# Reading substitutions in a minibinder against a tail assembly protein

The target is a tail assembly protein, or possibly one domain of it: MTTNSPVVVTMKDIRACKMCSGGTRDFFRRHNMDWSKFLAEGLPEEQFIATGDAMAMQVVNKARERHGR

The starting binder has 86 residues: SRFLIRRAKRLIKRAGSSAVVIEIARLFLRLVARGQRRIVKRLIERAIKSVRRHGRRRVAKAFKRIKRMKGDDFPEGLQELVEELQ

The predicted pose of the binder on its target:
Amino acid sequence: MTTNSPVVVTMKDIRACKMCSGGTRDFFRRHNMDWSKFLAEGLPEEQFIATGDAMAMQVVNKARERHGR
Amino acid sequence: SRFLIRRAKRLIKRAGSSAVVIEIARLFLRLVARGQRRIVKRLIERAIKSVRRHGRRRVAKAFKRIKRMKGDDFPEGLQELVEELQ
Repeated sequence: MTTNSPVVVTMKDIRACKMCSGGTRDFFRRHNMDWSKFLAEGLPEEQFIATGDAMAMQVVNKARERHGR
Repeated sequence: SRFLIRRAKRLIKRAGSSAVVIEIARLFLRLVARGQRRIVKRLIERAIKSVRRHGRRRVAKAFKRIKRMKGDDFPEGLQELVEELQ
């Protein structure tokens, strides 16, 4: 059981929300989030949550579902 | 990064299957994230030659297109190739 494993957001979660690449890259730029690191290994959910953005929370919810949360 | 570069070079020699190409592209993504874009562009030249030798002309064309990309388009192009081949 991995219920306490860190939730890592990846490109799979962006695709599950059906968000476009251009809008996502703009979002990352606005919040100083590392796009290259995201593509390579994902980013912790805390970075998305800290933005306070409603769309970011949609992506976090998808990542939590994928992690069984 | 030297371990990732060595692993990528080994896989490039055998770039005949989509599974191997996916692993190469993922190693490239890791190298780009570590600031090694210049090395990745050189390795892409080797990858193009290898996939052509293995009859993968469309993959070679994709790598050639990706090599010319600038800024954040470059790692995104690599990610798109991974997704296309999965």

The site is largely helical, with basic side chains (K12, R15, R25, R29, K37) beside a mostly nonpolar patch (M11, W35, L39, A40) and the serines S21 and S36. Binder helix 2 rests L29 on target A40 and A33 on target S36. Binder helix 5 supplies the other contacts, through D72, D73, P75, E76, Q79 and E83.

All structures and binding effects here are computed, and none has been tested experimentally. Substitutions are always in the binder, and each variant is built on and compared with the reference, the best design so far.

## D72->E/Q79->Y

If the binder carries D72->E/Q79->Y, does its predicted binding get stronger?

Result: Yes, it is predicted to get much stronger. In helix 5, D72 only lies against target W35. E72, longer by one methylene, keeps that contact and forms salt bridges with target R25 and R29. Y79 covers target M11 and L39 as glutamine did, but its ring plausibly suits these nonpolar side chains better. Either substitution could contribute, and both enter the reference.

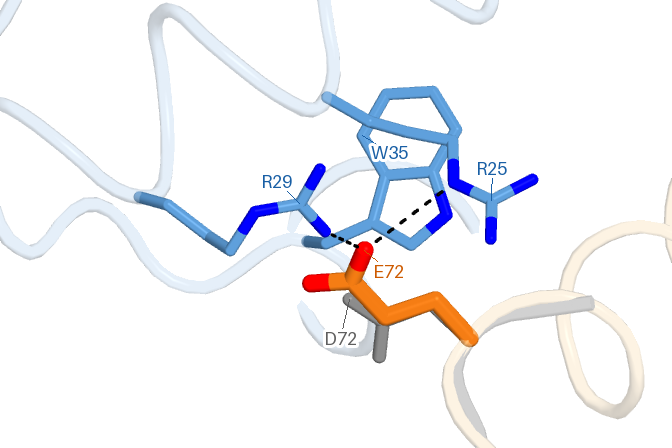
D72->E beside target R25, R29 and W35, with the old side chain gray, the new one orange and target residues blue. Each close-up shows one of several predicted models, with close polar atoms joined by dashes; the text counts only contacts that most of the models share.

## K9->R/A62->K/E80->N

Does this variant bind more tightly in the model than the reference?

Result: Yes, it is predicted to bind more tightly. Position 80 in helix 5 has no steady target contact as glutamate, but as asparagine it hydrogen-bonds to target R15. Positions 9 (helix 1) and 62 (helix 4) stay off the interface. The new bond is the likeliest explanation, though it is not tested alone. All three substitutions are carried forward.

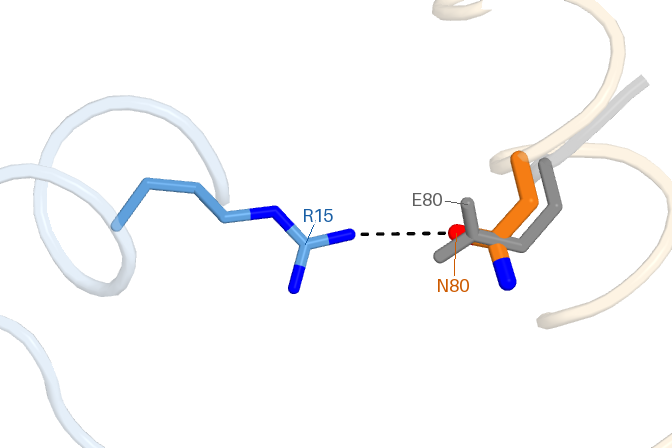
E80->N beside target R15.

## L29->Y/E83->H

Is predicted binding preserved with L29->Y/E83->H?

Result: No, it is greatly reduced in the model. E83 forms a salt bridge with target R15, which the mostly neutral histidine only grazes. Binder Y29 extends leucine's contact with target A40 to L39, while binder P75 loses its hold on L39. Lost charge pairing and crowding by the ring are both plausible causes. The reference stands.

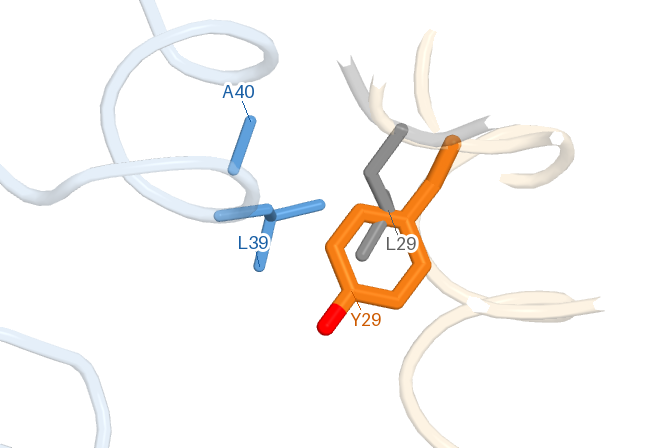
L29->Y beside target L39 and A40.

## A19->S/E45->R

Does this variant gain or lose predicted affinity?

Result: Neither; computed affinity is about the same. Positions 19 (helix 2) and 45 (helix 3) make no steady target contact before or after, which probably explains why even a charge reversal passes unnoticed. Neither substitution is kept.

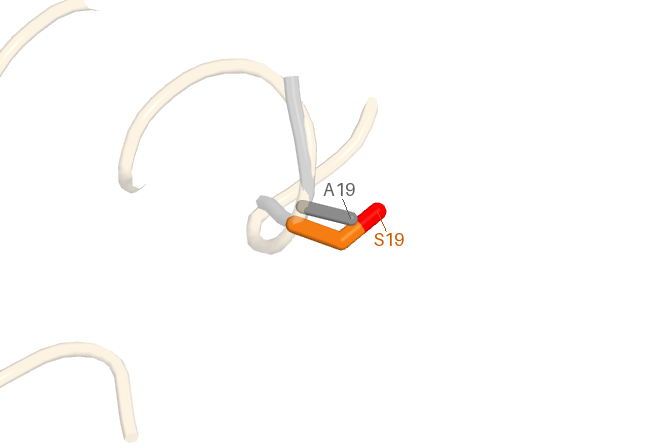
A19->S, with no target residue close enough to draw.

## E23->R/I39->T/R56->M

How do these substitutions alter modelled recognition of the target?

Result: Predicted recognition is essentially unchanged. Binder positions 23 (helix 2), 39 (helix 3) and 56 (a loop) change in charge or polarity, but neither old nor new side chains engage the target steadily. The reference stays.

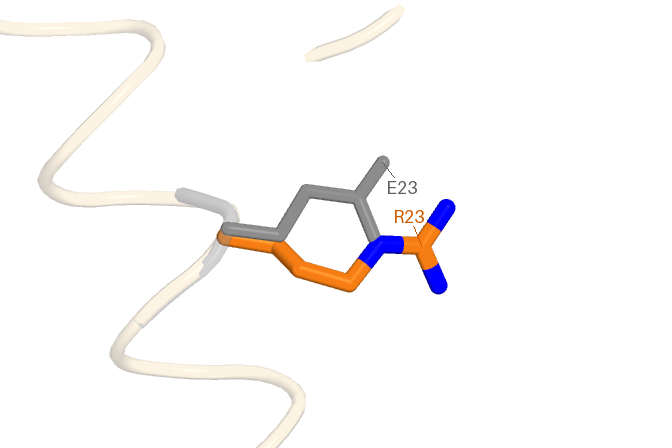
E23->R, with no target residue within drawing range.

## L29->I/A33->D/P75->K

Would the binder be expected to hold more strongly with L29->I/A33->D/P75->K?

Result: No, predicted binding weakens sharply, and the binder cannot be placed reliably. In the reference, L29, A33 and P75 sit against target A40, S36 and L39, respectively. Putting charges at two of these small-residue contacts and changing the branching at the third may spoil a close fit. The variant is dropped.

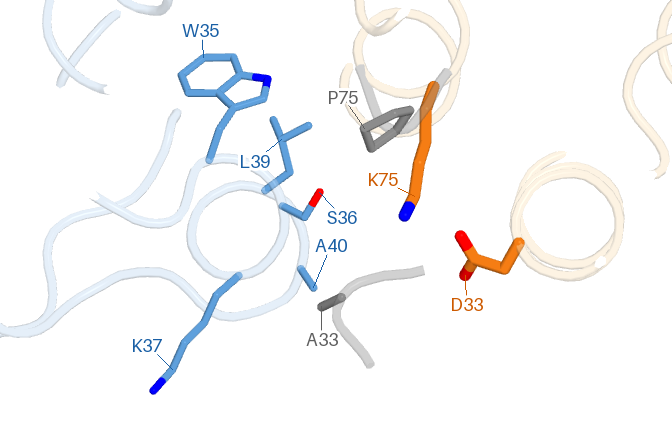
P75->K and A33->D beside target W35, S36, K37, L39 and A40.

## V32->T/D73->E/P75->A

Is this variant predicted to bind more tightly than the reference?

Result: No; modelled binding is far weaker. E73 only brushes target R25, where D73 forms a salt bridge, and binder E72 loses its bridge to R25 too. Replacing P75 with alanine trades contact with target L39 for S36. T32, like valine, just skims target S36. A longer acid evidently does not guarantee better pairing, though the lost proline may also shift helix 5. Nothing is kept.

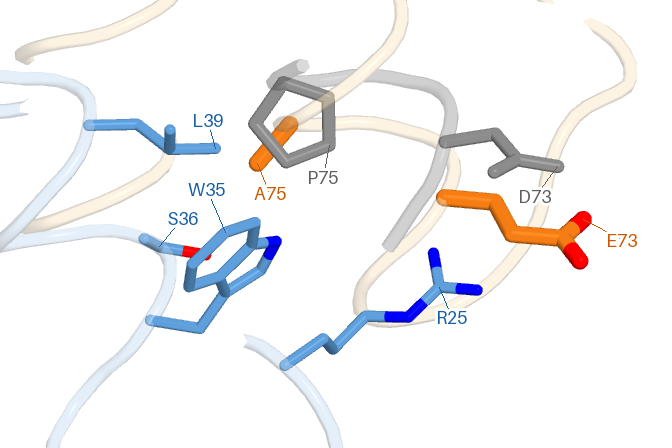
P75->A and D73->E beside target R25, W35, S36 and L39.

## V32->S/A33->P/E72->K

Does predicted binding survive V32->S/A33->P/E72->K?

Result: It is heavily reduced in the model. The reference's E72 pairs with target R25 and R29, lies against W35 and makes a backbone hydrogen bond to it. K72 keeps the W35 packing and makes a backbone hydrogen bond to R25, but a positive side chain cannot replace the salt bridges. S32 loses valine's faint contact with target S36; P33 still meets S36 but may strain helix 2. The reference stands.

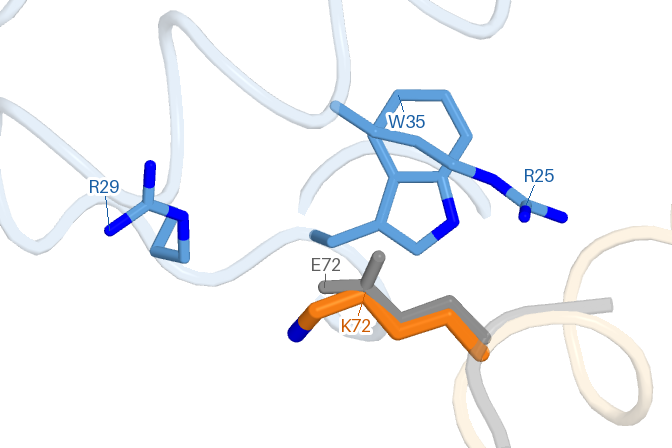
E72->K beside target R25, R29 and W35.

## F3->M/E23->R

Does computed affinity rise or fall with F3->M/E23->R?

Result: Neither; predicted affinity barely moves. Positions 3 (helix 1) and 23 have no steady target contact with either side chain. This second neutral outcome with R23 suggests that charge there matters little. The substitutions are left behind.

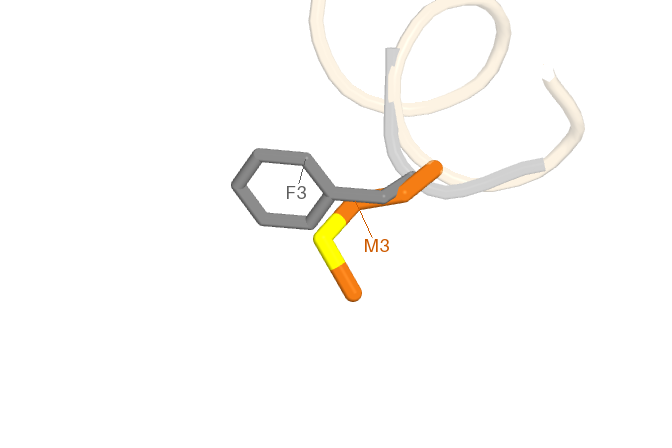
F3->M, with no target residue near enough to show.

## L29->F/A33->P/D73->H

What do these substitutions do to predicted recognition?

Result: Modelled recognition worsens greatly, with no dependable binding arrangement. Histidine removes the charge D73 offers target R25. Phenylalanine adds bulk where binder L29 meets target A40, and proline may distort helix 2 opposite target S36. Their effects cannot be separated, and none is kept.

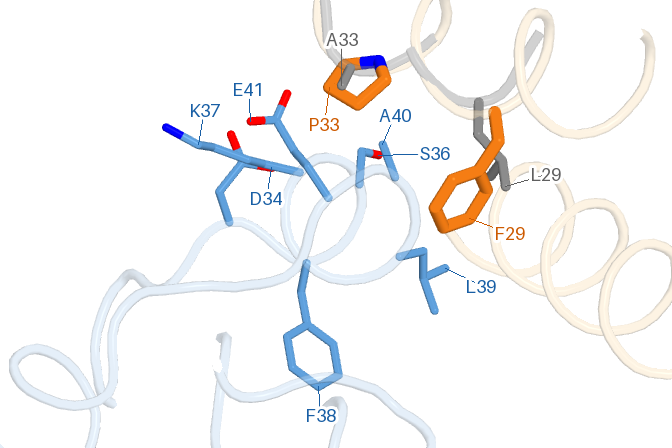
L29->F and A33->P, laid onto the reference pose, near target S36, K37, L39 and A40.

## S18->D/V20->I/V59->L

If the binder carries these substitutions, does modelled binding strengthen?

Result: No, it is predicted to stay about the same. Positions 18 and 20 (helix 2) and 59 (helix 4) remain without steady target contacts. The added acid finds no partner on the target, and the other two swaps are conservative. The reference stays.

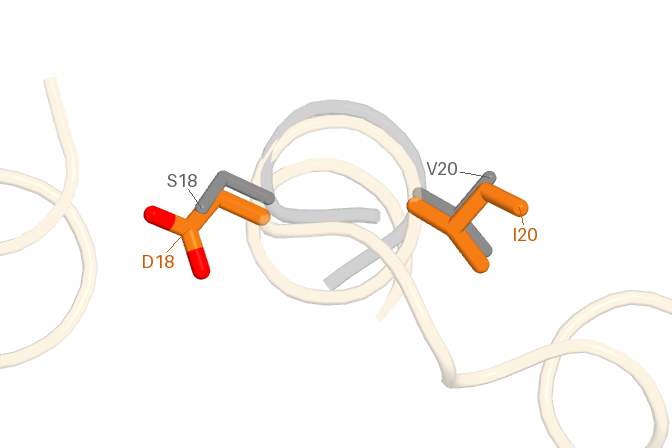
S18->D and V20->I, with no target residue close enough to draw.

## R30->K/E72->R

Does this variant bind more tightly than the reference in the model?

Result: No; predicted binding is weaker. R72 lies along target R25, R29 and W35 and retains the backbone hydrogen bond to W35. However, the salt bridges are gone and its positive charge sits close to target R29, the likely cost. Binder position 30 only grazes target A40 either way. The variant is set aside.

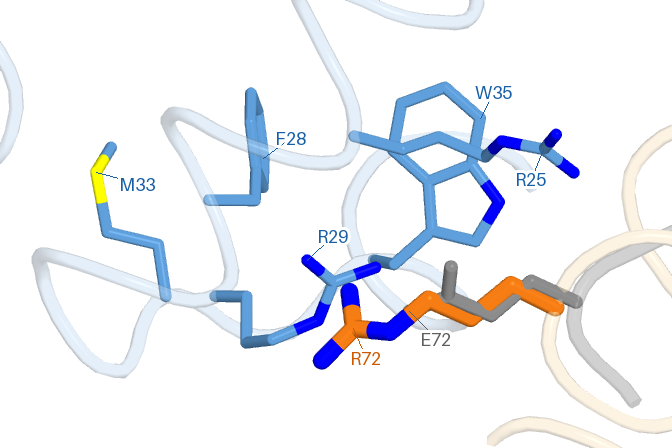
E72->R beside target R25, R29 and W35.

## L29->E/E72->M

Is modelled binding preserved with L29->E/E72->M?

Result: No, it is predicted to fall steeply, and no reliable complex emerges. Methionine offers length but no charge for target R25 and R29, while glutamate replaces a leucine that suits the methyl group of target A40. Both mismatches may matter, and the reference stands.

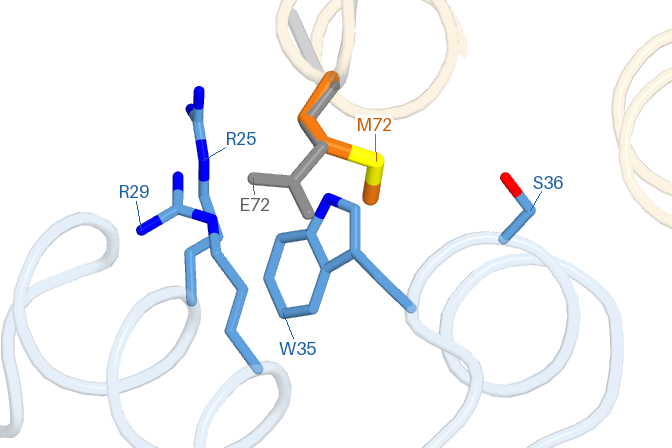
E72->M, laid onto the reference pose, beside target R25, R29, W35 and S36.

## A33->L/E72->D/E83->P

Does this variant gain or lose affinity in the model?

Result: It loses much of its predicted affinity, and its placement is uncertain. Position 72 returns to aspartate, which makes no salt bridges in the starting design. Proline removes the partner of target R15 and may disrupt helix 5, while leucine may crowd target S36. Nothing is carried forward.

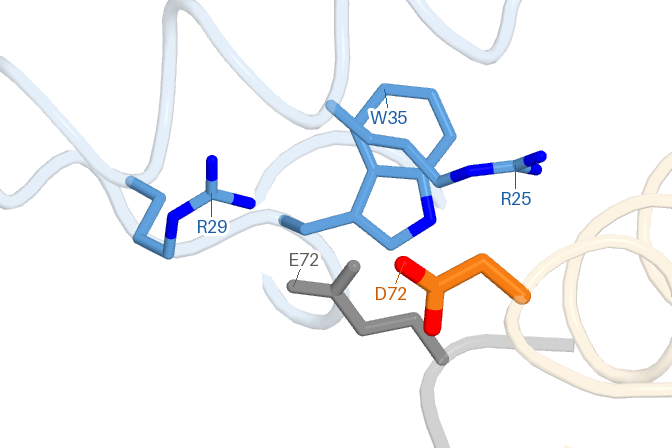
E72->D beside target R25, R29 and W35.

## L29->P/E72->N/N80->V

How does L29->P/E72->N/N80->V alter computed recognition?

Result: Predicted recognition is much worse, leaving no trustworthy pose. N72 lacks glutamate's charge and reach toward target R25 and R29, and valine's side chain cannot hydrogen-bond to target R15. Proline may also bend helix 2 where it meets target A40. The reference stays.

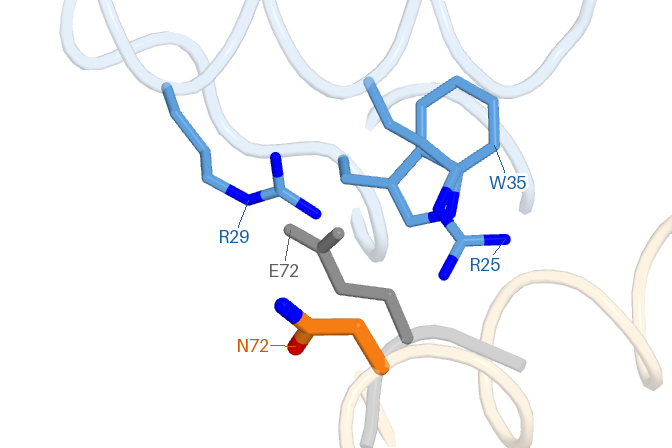
E72->N, laid onto the reference pose, beside target R25, R29 and W35.

## R30->F/P75->E/Y79->L

Would these substitutions be expected to strengthen binding?

Result: No, predicted binding weakens greatly. F30 sits more fully on target A40 than arginine does, and E75 hydrogen-bonds to target S36. Yet E75 gives up proline's contact with target L39, and L79 reaches only M11, where tyrosine spans both. Binder E76 also stops lying against target W35. The lost nonpolar coverage seems to outweigh the additions, and the variant is dropped.

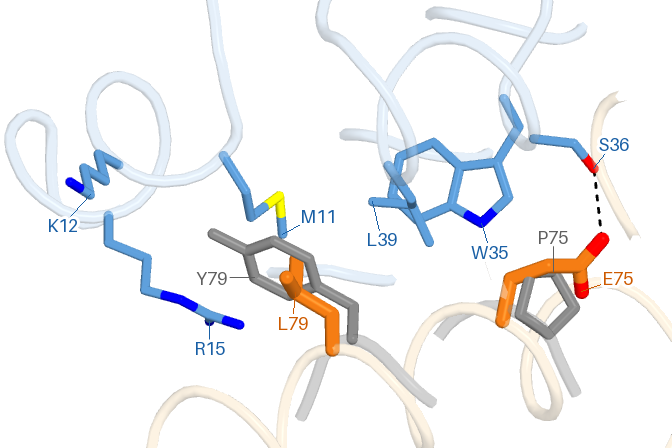
Y79->L and P75->E near target M11, W35, S36 and L39.

## R30->Y/Y79->R/E83->D

Is this variant a tighter predicted binder than the reference?

Result: No; modelled binding is far weaker. R79 still covers target M11 and L39 and adds hydrogen bonds to the backbone of L39 and A40. D83 keeps the bridge to target R15 and also meets K12, while Y30 skims target A40 and E41. Binder E76 loses its packing against target W35, but the contacts do not explain so large a drop. The reference stands.

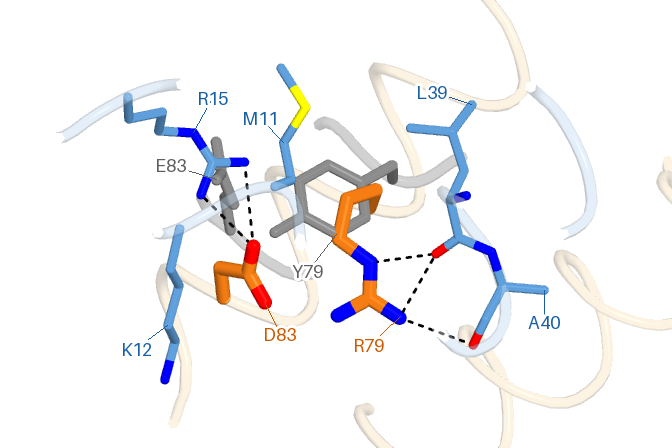
Y79->R and E83->D near target M11, K12, R15, L39 and A40.

## E72->Y/Y79->M/E83->W

Is predicted binding preserved with E72->Y/Y79->M/E83->W?

Result: No, it is greatly reduced in the model, which finds no convincing placement. Bulky neutral rings replace acids that pair with target R25, R29 and R15, and flexible methionine replaces the ring over target M11 and L39. Lost charge pairing is a likely cause. None is kept.

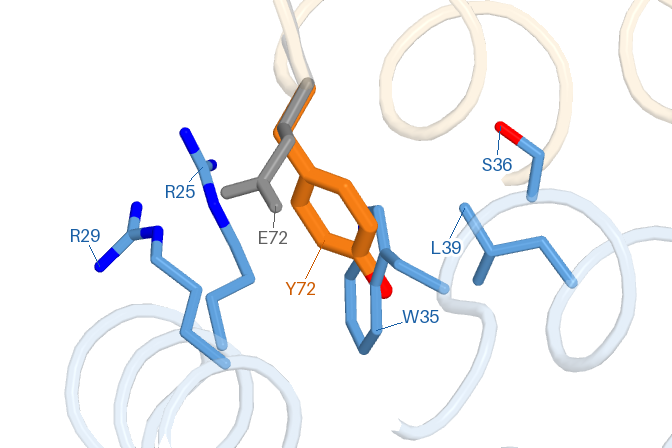
E72->Y, laid onto the reference pose, near target R25, R29, W35 and L39.

## What this target wants from a binder

The best design carries K9->R/A62->K/D72->E/Q79->Y/E80->N: SRFLIRRARRLIKRAGSSAVVIEIARLFLRLVARGQRRIVKRLIERAIKSVRRHGRRRVAKKFKRIKRMKGEDFPEGLYNLVEELQ

It is predicted to bind far better than the start, with a confidently modelled interface.

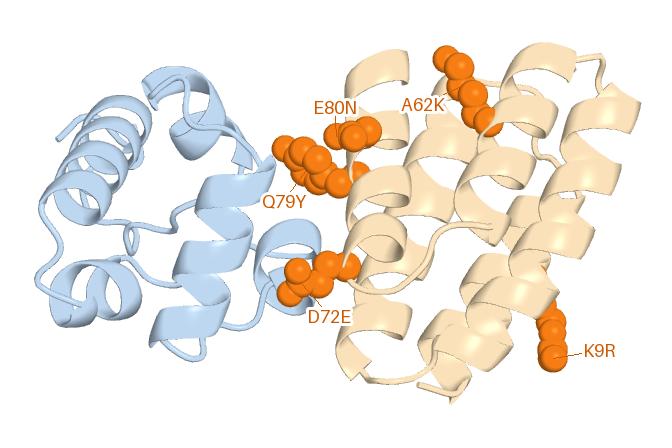
The final complex, with the target pale blue, the binder pale orange and side chains that differ from the start as orange spheres.

The predictions favor an acidic helix 5 facing the target's arginines. Binder E72 reaches target R25 and R29 while lying on W35. Binder D73 and E76 also pair with target R25, and E76 adds a hydrogen bond to S21 and packing on W35. Target R15 takes a salt bridge from E83 and a hydrogen bond from the neutral amide of N80.

For the rest of the site, they favor close, uncharged contacts: binder Y79 across target M11 and L39, P75 on L39, L29 on A40 and A33 on S36.

The models argue against shortening, neutralizing or reversing the charge at 72, removing the acids at 73 and 83, replacing P75 or Y79, and putting charge, bulk or proline at 29 and 33. Because substitutions come in groups, these warnings describe patterns across variants, not isolated effects. Variants changed only away from the interface make little predicted difference.